Side-chain edits in a nanobody designed against a bacteriocin immunity protein

The target was a bacteriocin immunity protein from Lactobacillaceae: MFKTADKRKYLLDFLEKHPNLNHDEKKVISDTINSLNEPKVLPYREMTAMTNELQKLSLYGKLSDDGKILLKQLNRSNWFFGLYYNIRFFG

The starting binder was a nanobody (VHH): QVQLQESGGGLVQPGGSLRLSCAASGFVSSIVLMRWYRQAPGEEREFVAFIVVRSGSTNYADSVKGRFTISRDNGKNTLYLQMNSLKPEDTAVYFCVAYTKEYPASWGQGTQVTVSS

Here is the predicted structure of the unmutated complex.
Amino acid sequence: MFKTADKRKYLLDFLEKHPNLNHDEKKVISDTINSLNEPKVLPYREMTAMTNELQKLSLYGKLSDDGKILLKQLNRSNWFFGLYYNIRFFG
Amino acid sequence: QVQLQESGGGLVQPGGSLRLSCAASGFVSSIVLMRWYRQAPGEEREFVAFIVVRSGSTNYADSVKGRFTISRDNGKNTLYLQMNSLKPEDTAVYFCVAYTKEYPASWGQGTQVTVSS
Repeated sequence: MFKTADKRKYLLDFLEKHPNLNHDEKKVISDTINSLNEPKVLPYREMTAMTNELQKLSLYGKLSDDGKILLKQLNRSNWFFGLYYNIRFFG
Repeated sequence: QVQLQESGGGLVQPGGSLRLSCAASGFVSSIVLMRWYRQAPGEEREFVAFIVVRSGSTNYADSVKGRFTISRDNGKNTLYLQMNSLKPEDTAVYFCVAYTKEYPASWGQGTQVTVSS
């Protein structure tokens, strides 16, 4: 769950399974996939940056139904904090 | 585990056309996404276009939309970039990149495109 390879695989799978993503969404996702292939990448930083871009698209009413699915999944995963936050664990 | 070989670059006059090829070999069934990048001397790499292999879904940089077309030949595992209405600002080394779920991305060696009068 915390490996760069896991995040890369997840995004590639999502892109493959959701051909109806719009131009802006495809660009954001593809750019993030590219960044996750760079040496010395901080995977959570890249995923957080992507989520912020998707949230901006949401604010402007530019998310497709599939983009909304992605953003919902990202918000549930806690990937954006660089650490796993679980309410049970941190109370 | 994927090897990429670009070809088709060269010298062309403004307004001309070139077709770049990127032949993929090795574990080609693992490829999910293929992209073209370009890089001019002293500049950062610039996204040009991509294609999602299974769906055929494409995306283009604004600077090339309407002039460049990305495509694939499923039978030959070859990615193409048809470049029409070429301008001097299209001058760059063009790279093909393949993305897989299990391994880091594979890059070609690049092919030079020069557009000058």

The site was a mostly helical surface on which the target's hydrophobic Leu12, Leu15 and Ile33 lay among polar residues, including Lys9, Asp13, Glu16, His23, Lys26, Asn34 and Asn37. The nanobody met it with all three binding loops (CDR1, CDR2 and CDR3) and its framework Tyr37. Numbering is sequential along each chain and follows no antibody scheme. All structures and binding outcomes described here were computed, and none was measured.

Trial 1, L33Y+R35Y+E102Y, greatly decreased predicted affinity relative to the starting design. In CDR1, Leu33 had rested against target Leu12, Leu15 and Ile33, while Arg35 had hydrogen-bonded to target Ser30 and paired with target Asp31. Glu102 in CDR3 had formed a salt bridge with target Lys9. The variant could not be placed reliably on the target, so the cost of each tyrosine was unknown.

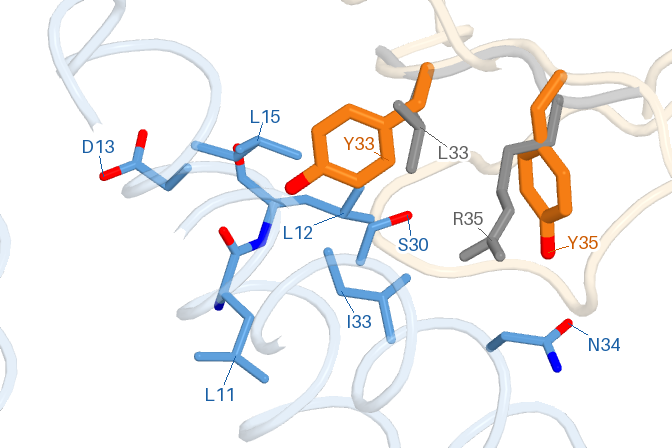
L33Y+R35Y overlaid on the earlier pose, with old side chains gray, new ones orange, and target residues, including Leu12, Leu15 and Ser30, blue. Here and below, any dashes link polar atoms that lie close in one sampled model; some don't hold up in repeat predictions, and the text doesn't count them.

In trial 2, L33Y+N59Q+A105L was far inferior by the score. Besides replacing binder Leu33, it altered Asn59 in CDR2, which had touched target His23, and Ala105 in CDR3, which had lain against target Asn37. No dependable binding geometry emerged. Tyrosine may have been too bulky for the hydrophobic patch, but its effect was not isolated.

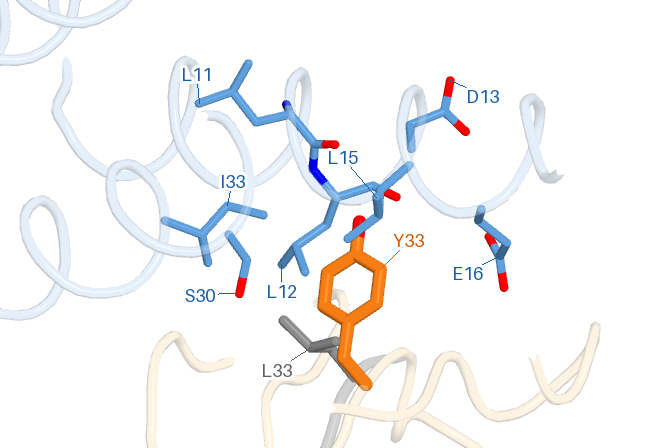
L33Y overlaid on the earlier pose near target Leu12, Leu15 and Ile33.

Trial 3 made the single edit A105I, and predicted affinity was lower. Binder Ala105 had both packed against target Asn37 and hydrogen-bonded to it through the backbone. Isoleucine kept the packing but lost the bond, suggesting that the larger side chain displaced the main chain.

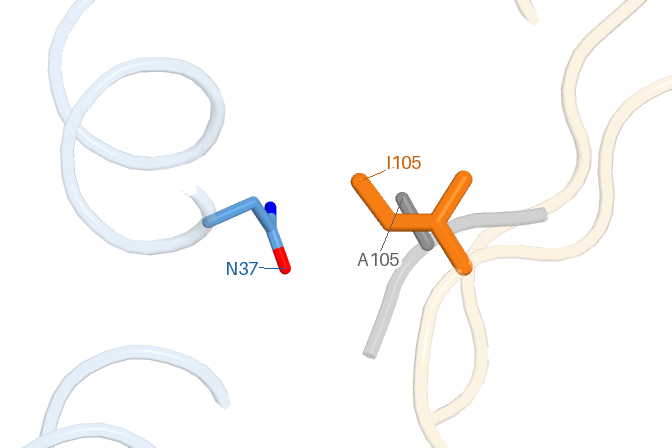
A105I beside target Asn37.

V32I+F50H+Y99H, in trial 4, was computed to be strongly unfavorable. Val32 in CDR1 had contacted target Leu12 and Glu16, and Phe50 in CDR2 had covered target Lys26 and Ser30. Tyr99 in CDR3 had lain across target Leu12, Ile33 and Asn37, with a hydrogen bond to Asn34. With all three loops changed, the placement was too uncertain to assign new contacts.

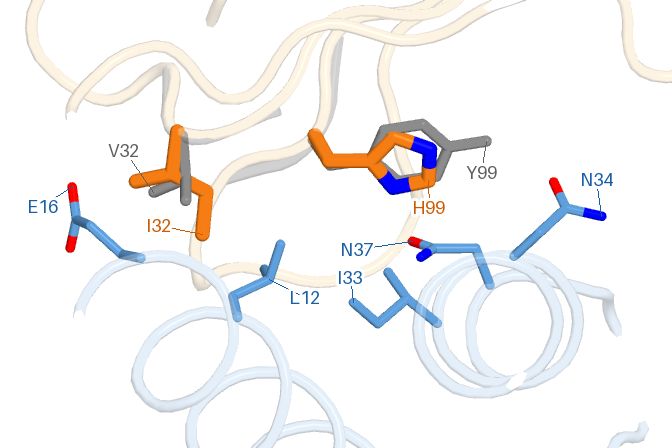
Y99H+V32I overlaid on the earlier pose near target Leu12, Glu16 and Asn34.

Trial 5 combined K101R+E102Y+A105E, which was expected to reduce affinity sharply. Binder Lys101 had formed salt bridges with target Asp13 and Glu16, next to the pairing of binder Glu102 with target Lys9. The edits reshaped one charged group of CDR3, removed another and added a third. This may have upset the pairings, although the modelled complex was too doubtful to show it.

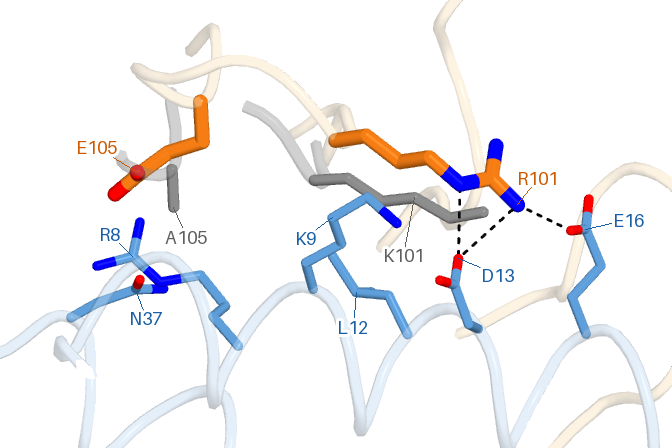
K101R+A105E with target Lys9, Asp13, Glu16 and Asn37.

With L33V+F50Y+R54N in trial 6, predicted affinity was much lower. Valine shortened the binder side chain facing the hydrophobic patch, tyrosine added a hydroxyl near target Lys26, and asparagine removed the charge that had paired binder Arg54, in CDR2, with target Glu16. The variant had no trustworthy pose, and the loss could not be traced to one edit.

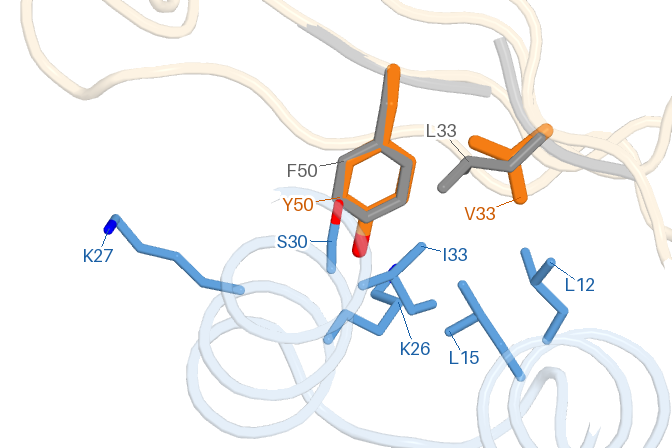
L33V+F50Y overlaid on the earlier pose near target Leu12, Leu15 and Lys26.

Trial 7, Y103W, left predicted affinity essentially unchanged and was not kept. Both tyrosine and tryptophan at this CDR3 position only grazed target Arg8, so the larger ring apparently found no useful extra surface.

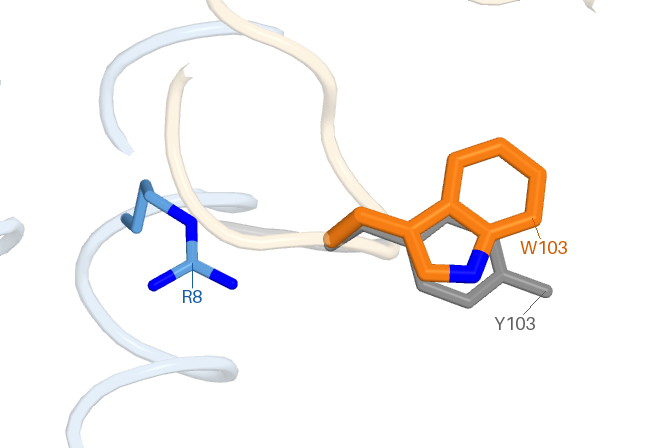
Y103W beside target Arg8.

In trial 8, A105N was computed to be unfavorable. The new asparagine hydrogen-bonded to target Asn37, but alanine's backbone bond and packing were lost. A polar and a nonpolar replacement had now both given up that backbone bond, which suggested that small size mattered here.

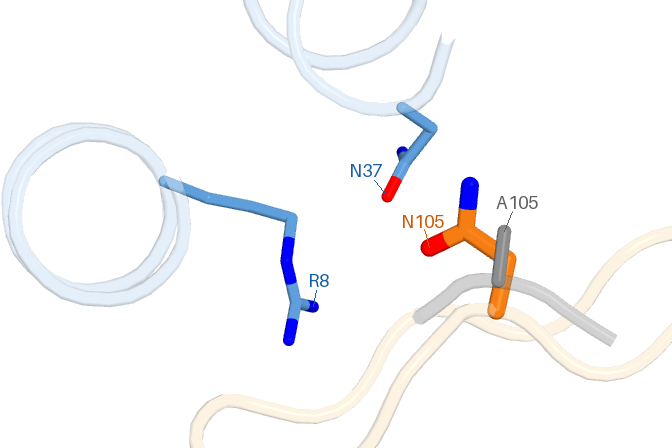
A105N with target Arg8 and Asn37.

Trial 9, F50E+V52I+Y99W, brought a large decrease in predicted affinity. It replaced the binder ring over target Lys26 and Ser30 with a carboxylate, enlarged binder Val52 against target Leu15, and removed the tyrosine that had bonded to target Asn34. The new side chains could not be located with confidence, leaving their separate effects unresolved.

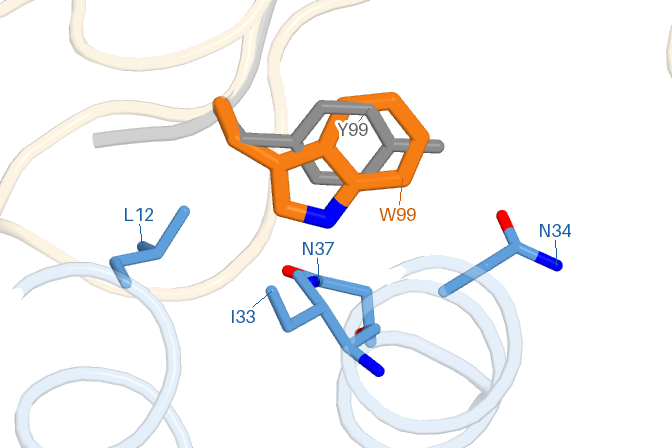
Y99W overlaid on the earlier pose near target Leu12, Ile33, Asn34 and Asn37.

V52Y alone, in trial 10, was far inferior by the score. Val52 in CDR2 had sat against target Leu15, and this one substitution was enough to leave the complex poorly defined. The likely reason was that a space suited to a compact aliphatic group could not hold a phenol ring.

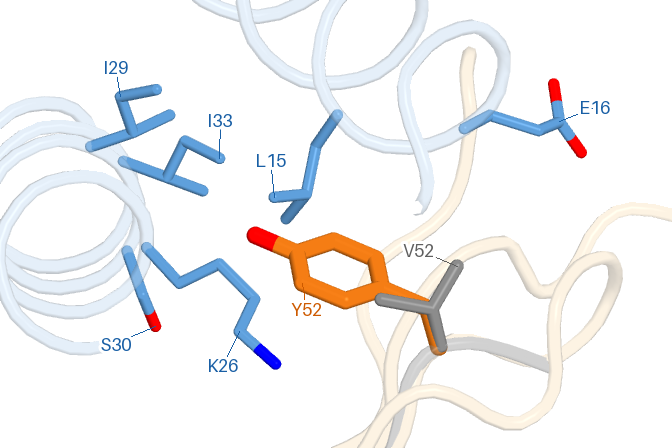
V52Y overlaid on the earlier pose near target Leu15, Glu16 and Lys26.

Trial 11 tested V32I+L33Y+T58E, and predicted affinity was far lower, so the starting design remained the best design so far. Both CDR1 edits added bulk over target Leu12. Binder Thr58 had bonded to target Lys26 through its backbone, a contact that a new side chain need not improve. No reliable pose was obtained, as with the other combinations containing L33Y.

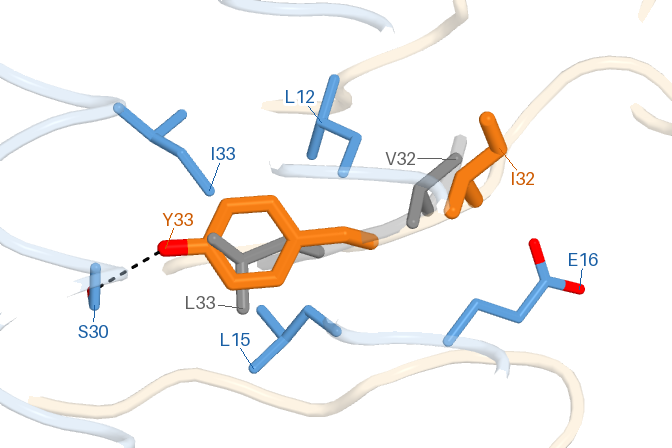
L33Y+V32I with target Leu12, Leu15, Glu16 and Ile33.

In trial 12, S29F+V32G+Y99D greatly increased predicted affinity, and all three edits were carried forward. Binder position 29 had no stable target contact before or after. Binder Gly32 only brushed target Leu12, giving up valine's packing there and on Glu16. Binder Asp99 still lay against target Leu12 and Ile33, but hydrogen-bonded to Asn37 instead of Asn34. Elsewhere, binder Arg35 moved from target Ser30 to Asn34, and binder Thr100 gained a backbone bond to target Arg8. Two smaller side chains may have let the loops settle differently, though no single edit could be credited.

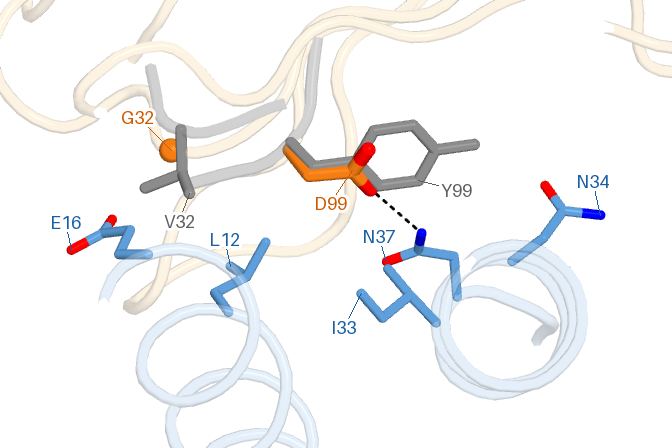
Y99D+V32G with target Leu12, Ile33, Asn34 and Asn37.

Trial 13 added S57E+K101R+P104T to this new design and was computed to be highly unfavorable. Binder Ser57 had touched target Pro19 and bonded to Lys26, and binder Lys101 had bridged target Asp13 and Glu16. Binder Pro104 made little contact but may have stiffened CDR3. Although glutamate and arginine looked complementary to the nearby target charges, the variant had no well-defined placement.

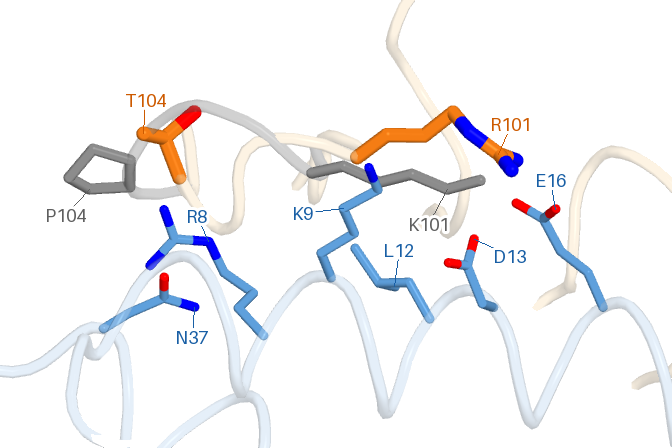
K101R+P104T overlaid on the earlier pose near target Arg8, Asp13 and Glu16.

T100Q+K101H+P104Q, in trial 14, was expected to reduce affinity greatly. Binder Gln100 lacked threonine's backbone bond to target Arg8, and binder Gln104 stayed as peripheral as the proline. Binder His101 kept contact with target Leu12 but lost Lys9, and made hydrogen bonds to target Asp13 and Glu16 in place of salt bridges. Weaker polar anchoring of CDR3 was a plausible cause.

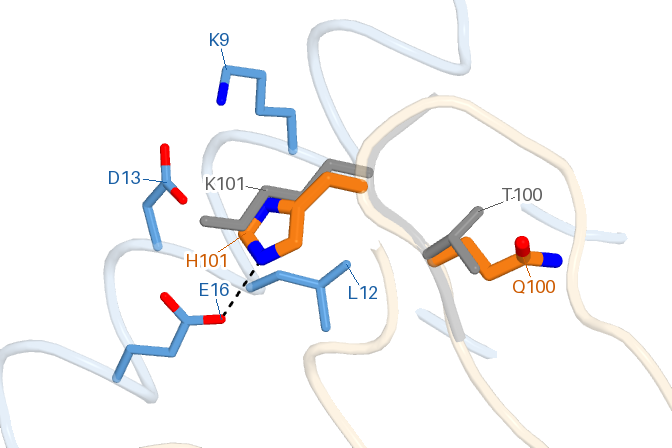
K101H+T100Q with target Lys9, Leu12, Asp13 and Glu16.

Trial 15, F50I+N59D+A105V, was far inferior by the score to the best design so far. Binder Asn59 had hydrogen-bonded to both the backbone and side chain of target His23, and aspartate lacks its amide donor. The other edits removed the binder ring over target Lys26 and enlarged the alanine beside target Asn37. Any of these could have contributed, since the new interface was not resolved.

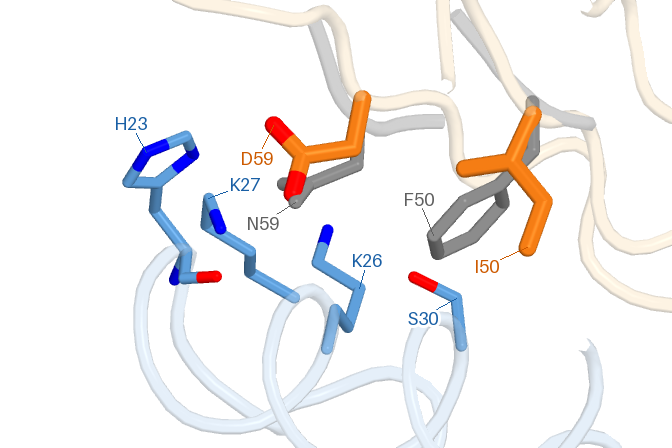
N59D+F50I with target His23, Lys26 and Ser30.

In trial 16, F50Y alone was expected to enhance affinity and was retained. Binder Tyr50 preserved the packing against target Lys26 and Ser30 and also reached Leu15. Framework Asp62 gained a hydrogen bond to target His23, while binder Asp99 lost contact with target Ile33. Keeping the ring while extending its reach probably improved the fit. The same edit had been part of the unfavorable trial 6, with other partners and on the starting design.

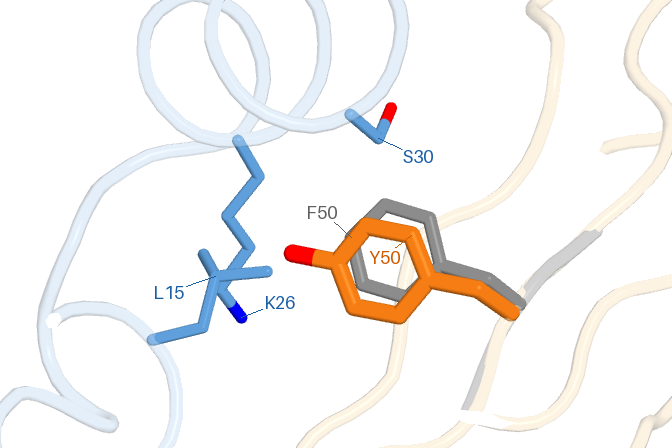
F50Y with target Leu15, Lys26 and Ser30.

Trial 17 introduced G32K+R54K+K101Y, and predicted affinity was higher, making this the best design so far. Where glycine had no lasting contact, binder Lys32 lay against target Leu12 and formed a salt bridge with Glu16. Binder Lys54 still touched target Glu16 but lacked arginine's salt bridge. Binder Tyr101 gave up both of lysine's salt bridges and its contact with target Leu12, while packing against target Lys9 and Asp13 and hydrogen-bonding to the latter. Pairing with target Glu16 had thus passed to CDR1, so the edits may have compensated for one another.

Contacts also shifted at unedited positions. Target Arg8 gained a salt bridge from binder Asp99 and a backbone bond from binder Glu102, losing one from binder Tyr103. That tyrosine replaced binder Ala105 in packing against target Asn37, and binder Arg35 no longer packed against target Asn34.

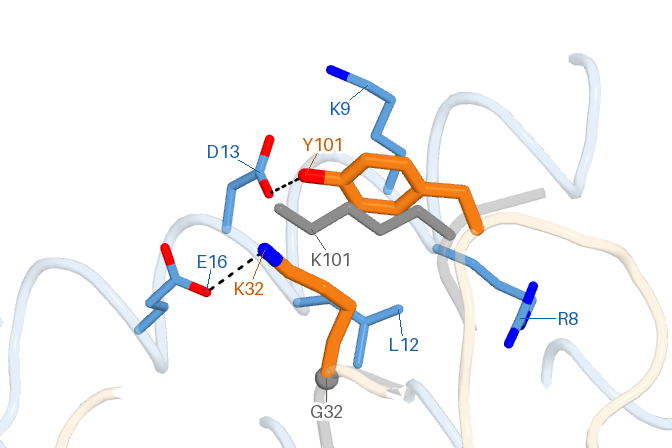
K101Y+G32K with target Lys9, Leu12, Asp13 and Glu16.

With N59Q+D99N+Y101R in trial 18, predicted affinity decreased steeply. The edits lengthened the binder amide bonded to target His23, neutralized the carboxylate paired with target Arg8, and removed the ring lying against target Lys9 and Asp13. The complex was too uncertain to show which change mattered most.

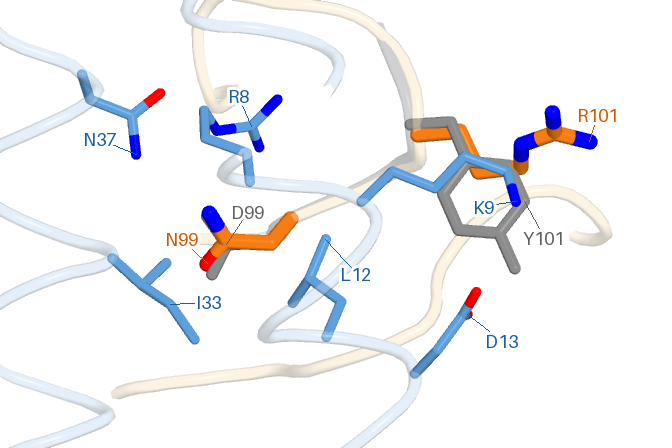
Y101R+D99N overlaid on the earlier pose near target Arg8, Lys9, Asp13 and Asn37.

The best design overall came from trial 17 and carried S29F+V32K+F50Y+R54K+Y99D+K101Y relative to the start. Its predicted affinity was far higher than that of the starting design, and its interface was modelled with confidence.

Its sequence was: QVQLQESGGGLVQPGGSLRLSCAASGFVFSIKLMRWYRQAPGEEREFVAYIVVKSGSTNYADSVKGRFTISRDNGKNTLYLQMNSLKPEDTAVYFCVADTYEYPASWGQGTQVTVSS

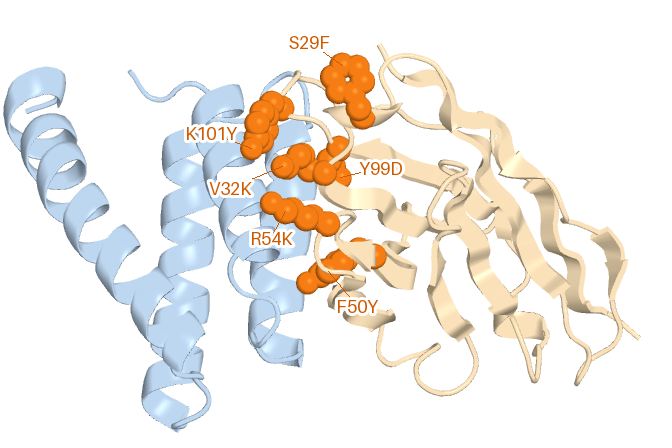
The whole final complex, with the target pale blue, the binder pale orange, and side chains that differ from the start as orange spheres.

Taken together, the predictions favored modest aliphatic side chains over target Leu12 and Leu15, supplied by binder Leu33 and Val52, with a tyrosine at binder position 50 spanning target Leu15, Lys26 and Ser30. Around this core they favored a positive partner for target Glu16 (binder Lys32), an acidic partner for target Arg8 (binder Asp99), and a side chain able to pack and bond at target Asp13 (binder Tyr101), although these three arose only in combined edits. Hydrogen bonds completed the modelled interface. Binder Asn59 and Asp62 held target His23, binder Ser57 and Thr58 held target Lys26, binder Arg35 and Tyr37 held target Asn34, and the CDR3 backbone engaged target Arg8 and Asn37.

The predictions argued most directly against tyrosine at binder position 52 and against enlarging binder Ala105. Replacing binder Leu33 or Asn59, or placing arginine at binder position 101, was computed to be unfavorable each time, but only alongside other edits. Overall, they favored a compact hydrophobic center, intact backbone hydrogen bonds and partners for the target's surrounding charges, with some freedom in which loop supplied those partners.